Interviewer: The target is a thioesterase family protein from a Gammaproteobacteria bacterium: MHDHSAARNGIHVSTLRVVPEWLDYNGHMNVAYYSLAFDVAGENFVKELGMGEDYTARTRNSWMVVEAHITYQNEARLDEELRISSRALAASPKAAHLYQEMYRGEELLATQEQLVLHVSLETRRSSPFEAEVYANLEAAIGKQAHLAVPEWVGRTIGIRKKD

The starting minibinder is: MYRYTANVKFKKWDGKKRKFKLIDEKRVTLEKPTDDVSLAFAEYLKQIDSDADAIDVLDWEKEEI

Designer: Every structure and binding outcome here is computed rather than measured.

Interviewer: Would isoleucine in place of the binder's Asp56 make predicted binding weaker or stronger?

Designer: Much weaker, most likely. Asp56, on the third strand, hydrogen-bonds to target His12 and rests against Asn44. Isoleucine's side chain cannot form that bond, but the variant has no reliable predicted placement, so the cause is uncertain.

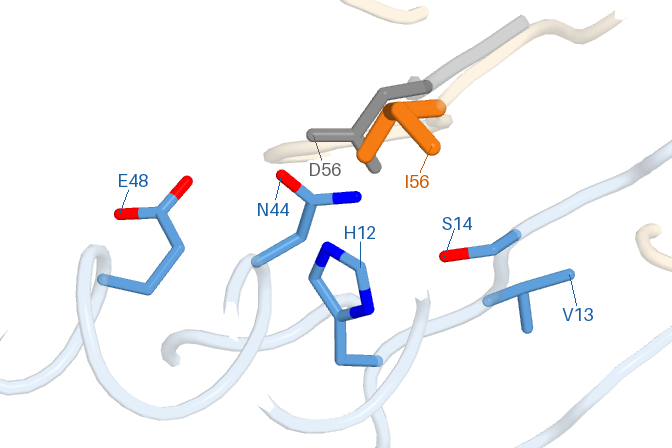
Isoleucine replacing Asp56 near target His12 and Asn44, with the old side chain gray, the new orange and target residues blue. These views use one predicted model apiece and draw its polar contacts as dashes; the text follows the consensus of the predictions, so the two can differ.

Interviewer: Does that isoleucine, together with tyrosine in place of Ala42, lose affinity?

Designer: Yes, a loss is predicted. Ala42, on the binder's helix, touches target Arg83. The complex is again unresolved, so I cannot judge tyrosine's fit. The starting design remains the incumbent.

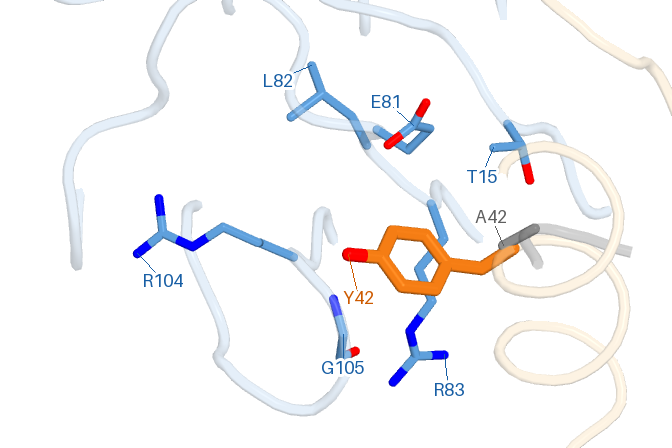
Tyrosine replacing Ala42 near target Glu81, Arg83 and Gly105.

Interviewer: Does predicted binding get worse or better with threonine in place of Leu39?

Designer: Worse, most likely. From the helix, leucine lies against target Arg83, Gly105 and Glu106. Threonine only grazes Arg83 and Glu106, and binder Leu58 loses contact with target Glu48. The shorter, more polar side chain probably covers this patch poorly.

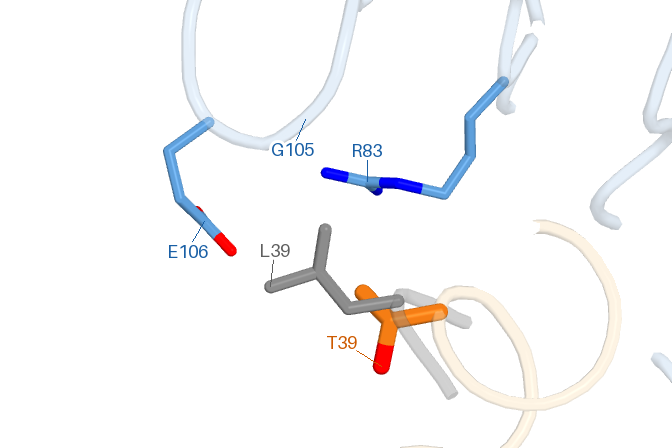
Threonine replacing Leu39 near target Arg83, Gly105 and Glu106.

Interviewer: Is tyrosine in place of Ala42, with asparagine in place of Leu58, worth it?

Designer: Not for binding; little change is expected. Tyrosine spreads over target Glu81, Leu82, Arg83 and Gly105, hydrogen-bonding to the backbones of Glu81 and Gly105. Asparagine, on the third strand, touches target Glu48 as leucine does. Why the added contacts bring no gain is unclear, and neither substitution is kept.

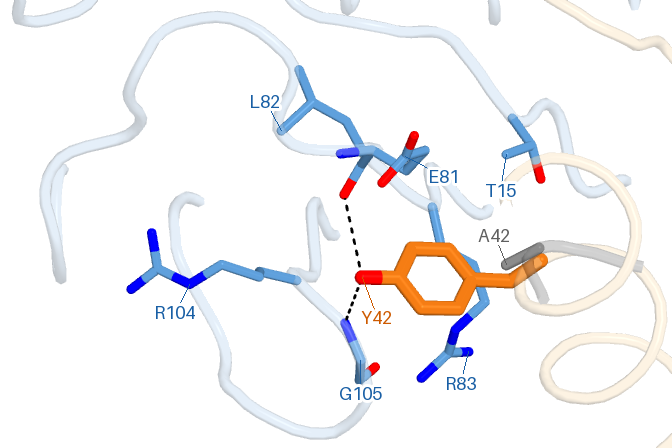
Tyrosine replacing Ala42 among target Glu81, Leu82, Arg83 and Gly105.

Interviewer: Assess lysine in place of Arg18, with isoleucine in place of Phe20.

Designer: It is predicted to lose affinity. On the second strand, Arg18 only brushes the target, while Phe20 sits against target Leu16, Trp22 and Val40. Losing the ring on that hydrophobic patch is a plausible cause, but the modelled placement is too uncertain to say.

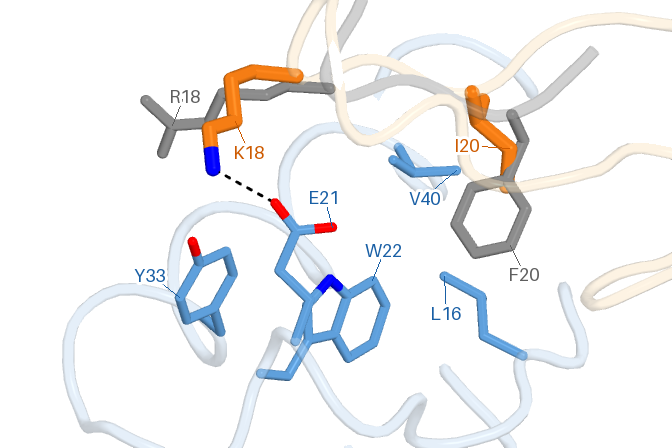
Lysine replacing Arg18 and isoleucine replacing Phe20, near target Leu16, Trp22, Tyr33 and Val40.

Interviewer: Is methionine in place of Phe20, on its own, harmful or helpful?

Designer: Harmful, by prediction. Methionine keeps target Leu16 and Trp22 but loses Val40. It is hydrophobic too, yet a flexible chain seems to fill this site less well than a flat ring.

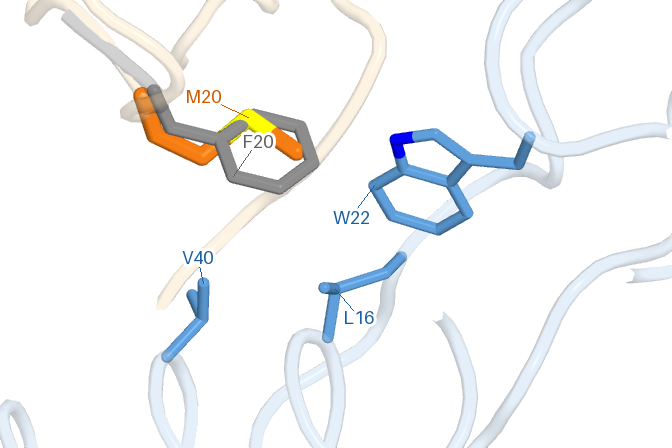
Methionine replacing Phe20 near target Leu16, Trp22 and Val40.

Interviewer: Would glutamine in place of Lys11, with asparagine in place of Ala54, make predicted binding weaker or stronger?

Designer: Probably weaker. Lys11, on the first strand, hydrogen-bonds to target Asn44, and Ala54, on the third, touches target Leu16. A polar amide may suit that leucine poorly, though no dependable arrangement emerges to separate the two effects.

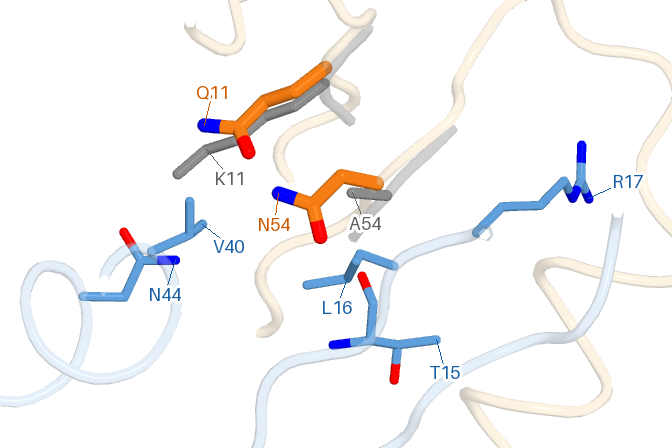
Glutamine replacing Lys11 and asparagine replacing Ala54, near target Leu16, Val40 and Asn44.

Interviewer: Does leucine in place of Phe20, with serine in place of Ala42, lose affinity?

Designer: Yes, a large loss is predicted, with no settled position on the target. The pair removes the ring beside target Trp22 and adds a hydroxyl beside Arg83. The ring is my suspect, given the methionine result, but serine may contribute.

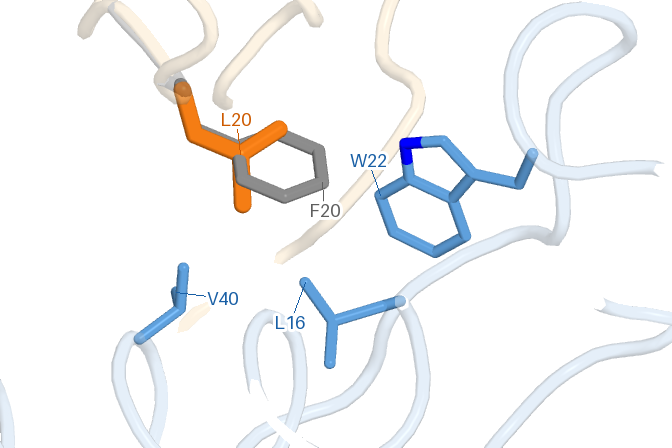
Leucine replacing Phe20 near target Leu16, Trp22 and Val40.

Interviewer: Take tyrosine in place of Ala42, glutamine in place of Lys46 and methionine in place of Ala54. Is predicted binding worse or better?

Designer: Better, most likely, and all three enter the incumbent. Tyrosine again covers target Glu81 to Arg83 and Gly105, with its backbone bonds. Glutamine, on the helix, touches target Glu81 as lysine did. Methionine reaches beyond target Leu16 to Val40, plausibly filling hydrophobic space.

Elsewhere, binder Val37 gains target Val13, and binder Asp56 switches its bond from target His12 to Ser14. Binder Lys11 loses its bond to target Asn44, and binder Phe20 leaves target Leu16. The credit belongs to the combination.

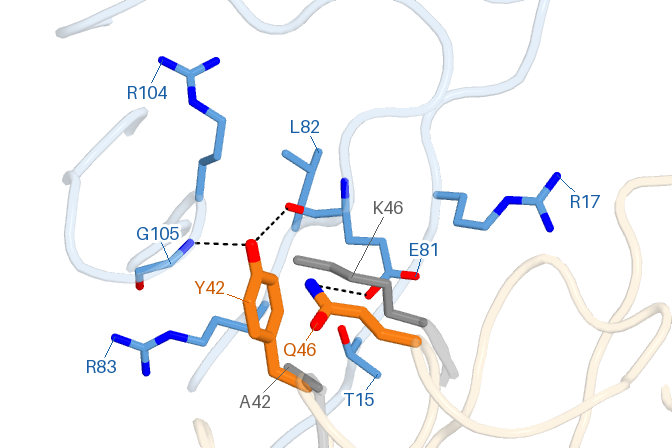
Tyrosine replacing Ala42 and glutamine replacing Lys46, near target Glu81, Arg83 and Gly105.

Interviewer: What about leucine in place of Trp13? Worth it?

Designer: Probably not; binding is predicted to fall sharply. From the first strand, tryptophan contacts target Val19, Trp22, Tyr33 and Leu36, and hydrogen-bonds to Glu21. The leucine variant cannot be placed with confidence, presumably because leucine neither spans that surface nor donates that bond.

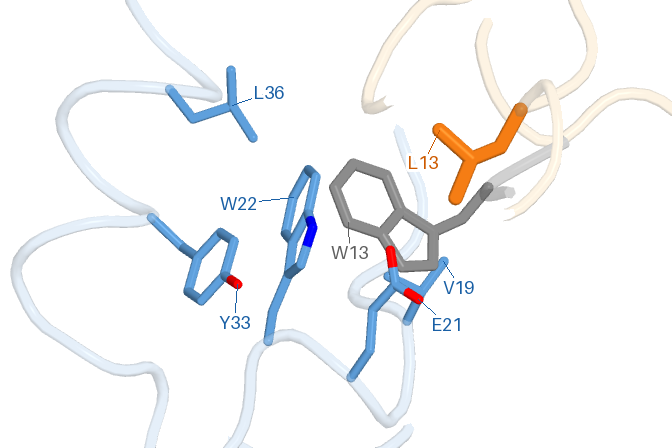
Leucine replacing Trp13 near target Val19, Glu21, Trp22, Tyr33 and Leu36.

Interviewer: Assess leucine in place of Asp59, with alanine in place of Glu61.

Designer: It is expected to lose much affinity, and the binding geometry becomes uncertain. Asp59, in a loop, forms a salt bridge with target Arg8, despite the like-charged target Asp3 nearby. Glu61, on the fourth strand, skims that arginine. Removing both acids probably leaves its positive charge without a partner.

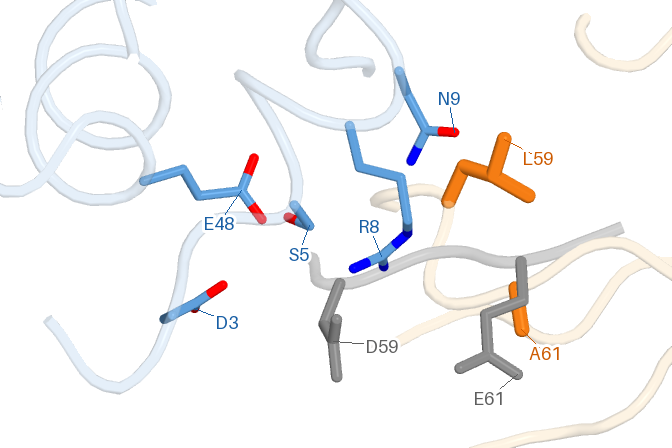
Leucine replacing Asp59 and alanine replacing Glu61, overlaid on the earlier design's pose near target Asp3, Ser5 and Arg8.

Interviewer: Is tyrosine in place of Leu45, with glutamate in place of Asp51, harmful or helpful?

Designer: Predicted to be helpful, so both are carried forward. On the helix, tyrosine keeps leucine's contacts with target Thr15, Leu16 and Glu81 and adds a hydrogen bond to Arg17. Loop position 51, previously without a steady contact, now bonds to that arginine through its backbone, as does binder Ser50. Holding the arginine more fully may explain the pair's gain.

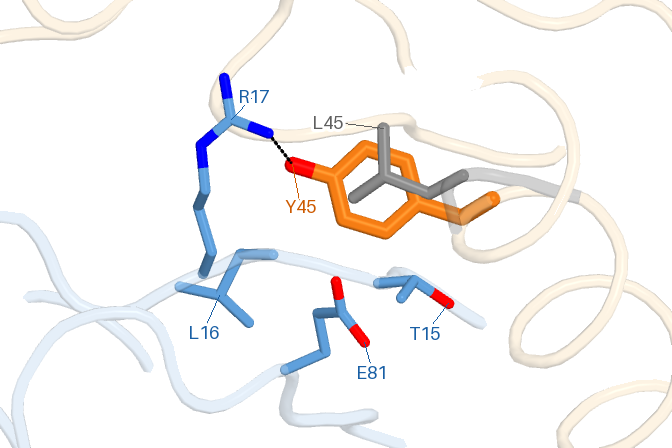
Tyrosine replacing Leu45 near target Thr15, Leu16, Arg17 and Glu81.

Interviewer: Would glutamine in place of Lys62 make predicted binding weaker than the incumbent's, or stronger?

Designer: Probably neither; roughly equal. Neither side chain at this fourth-strand position touches the target consistently, so dropping the charge appears to matter little. Lysine stays.

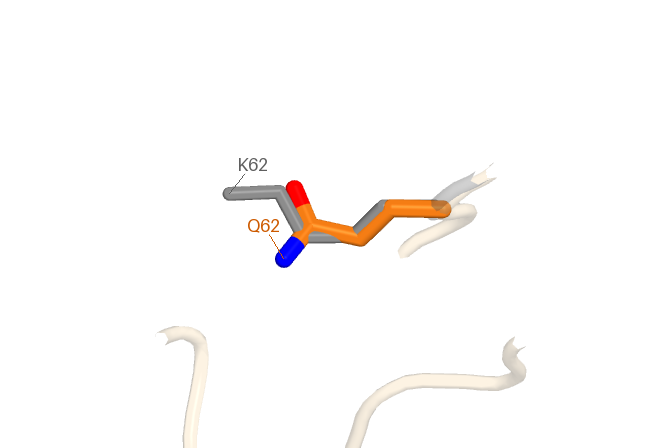
Glutamine replacing Lys62, with no target residue close enough to draw.

Interviewer: Does tyrosine in place of Gln46 lose affinity?

Designer: No, predicted affinity is preserved. Glutamine both touches and hydrogen-bonds to target Glu81 in the incumbent, whereas tyrosine only touches it. That bond looks dispensable, but with no gain, glutamine stays.

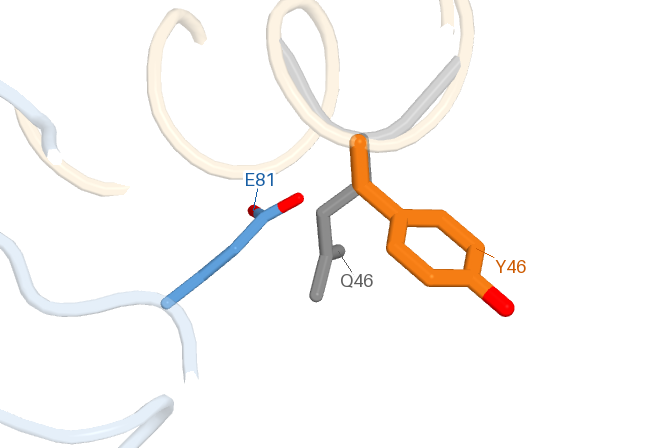
Tyrosine replacing Gln46 beside target Glu81.

Interviewer: Does predicted binding get worse or better with asparagine in place of Leu58, this time alone?

Designer: Better, most likely, and this becomes the incumbent. Both residues touch target Glu48, and binder Asp56 loses a hydrogen bond to target Asn44, so the contacts do not explain the gain. An amide may simply suit these polar surroundings better, although it brought no benefit in the earlier pairing.

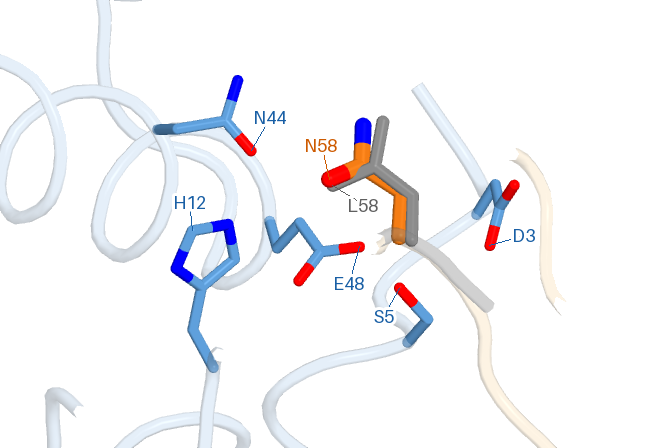
Asparagine replacing Leu58 near target His12, Asn44 and Glu48.

Interviewer: Is glutamate in place of Lys9, with isoleucine in place of Asp56, worth it?

Designer: Probably, yes. A gain is predicted, and both are kept. Position 9, on the first strand, only grazes target Asn44 either way. Isoleucine retains Asn44 but gives up aspartate's contact with target His12 and bond to Ser14. Meanwhile, binder Val57 gains a backbone bond to target His12, binder Phe20 reaches target Leu36, and binder Tyr45 settles against target Arg17, while binder Asn58 leaves target Glu48.

Isoleucine favors strands and may steady this one. Yet it was predicted to hurt the starting design badly, so its effect seems to depend on the surrounding sequence, perhaps including the new glutamate.

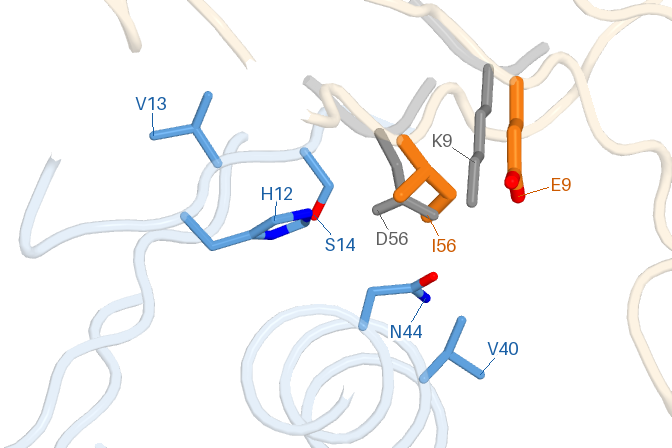
Glutamate replacing Lys9 and isoleucine replacing Asp56, near target His12, Ser14 and Asn44.

Interviewer: Assess leucine in place of Phe20, leucine in place of Ala52 and glutamine in place of Asn58.

Designer: It is predicted to lose a great deal of affinity. In the incumbent, Phe20 contacts target Trp22, Leu36 and Val40, the loop residue Ala52 bonds through its backbone to target Arg17, and Asn58 hydrogen-bonds to target His12. The variant yields no trustworthy complex, so I cannot apportion blame, though it fits the pattern at position 20.

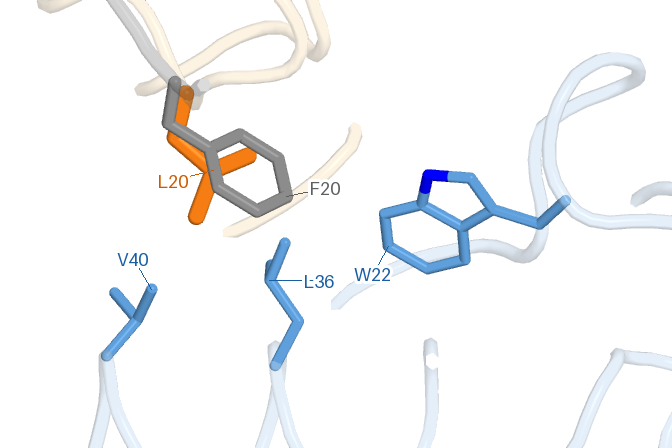
Leucine replacing Phe20, overlaid on the earlier design's pose near target Trp22, Leu36 and Val40.

Interviewer: Is tryptophan in place of Phe20 harmful or helpful?

Designer: Harmful, the prediction says. Of phenylalanine's target partners, it keeps only Val40, and binder Trp13 loses target Val19, Tyr33 and Leu36. A new salt bridge from binder Asp36 to target Arg83 does not appear to compensate. The larger ring probably unsettles the patch that positions 13 and 20 share, so size seems to matter alongside aromaticity.

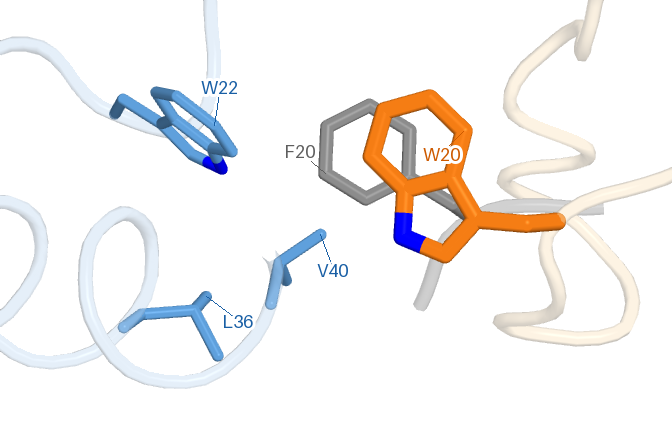
Tryptophan replacing Phe20 near target Trp22, Leu36 and Val40.

Interviewer: Would tyrosine in place of Arg18, with phenylalanine in place of Tyr42, make predicted binding weaker or stronger?

Designer: Far weaker, most likely. Position 18 trades a glancing touch on target Leu36 for contact with Tyr33. Phenylalanine keeps target Glu81 and Arg83 but loses Leu82, Gly105 and the backbone hydrogen bonds. Binder residues Phe20, Gln46 and Glu51 also lose contacts. The missing hydroxyl is a plausible cause, but the change at 18 may share responsibility.

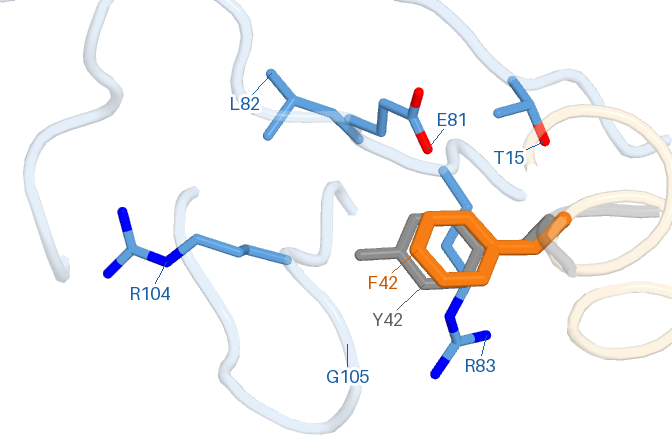
Phenylalanine replacing Tyr42 near target Glu81, Leu82, Arg83 and Gly105.

Interviewer: Which design is best overall?

Designer: The incumbent carrying Glu9, Tyr42, Tyr45, Gln46, Glu51, Met54, Ile56 and Asn58. It has a confidently modelled interface and is predicted to bind far better than the start: MYRYTANVEFKKWDGKKRKFKLIDEKRVTLEKPTDDVSLAFYEYYQQIDSEADMIIVNDWEKEEI

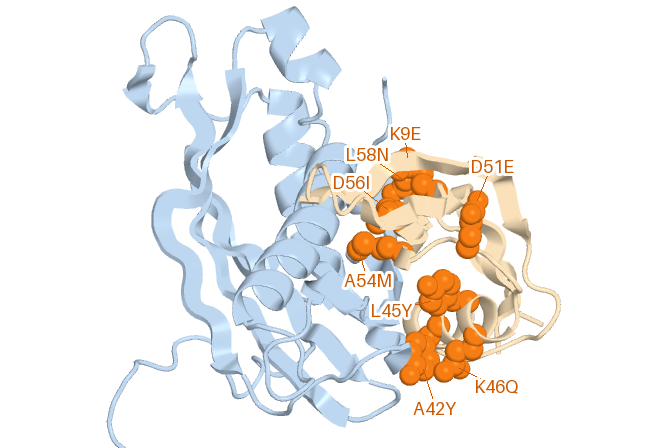
The final complex, with the target pale blue, the binder pale orange and side chains that differ from the start as orange spheres.

Interviewer: What does this target want from a binder?

Designer: The predictions favor hydrophobic cover for the target's Trp22, Leu36 and Val40 patch, from binder Trp13, Phe20 and probably Met54. The binder's third strand pairs with the target's, backbone to backbone, at Val13, Thr15 and Arg17. On the binder's helix, they favor leucine at 39 against target Arg83, tyrosine at 42 bonding to the backbones of target Glu81 and Gly105, and tyrosine at 45 beside target Arg17. They also favor asparagine at binder position 58 and an acid at 59, facing target Arg8. Support for positions 42, 45, 54 and 59 comes only from combined substitutions.

They argue against shrinking the binder's Trp13 or Leu39, replacing Phe20 with an aliphatic chain or a larger ring, and removing both acids near target Arg8. Binder positions 46 and 62 look tolerant, while isoleucine at 56 is favored only in the later sequence, alongside Glu9.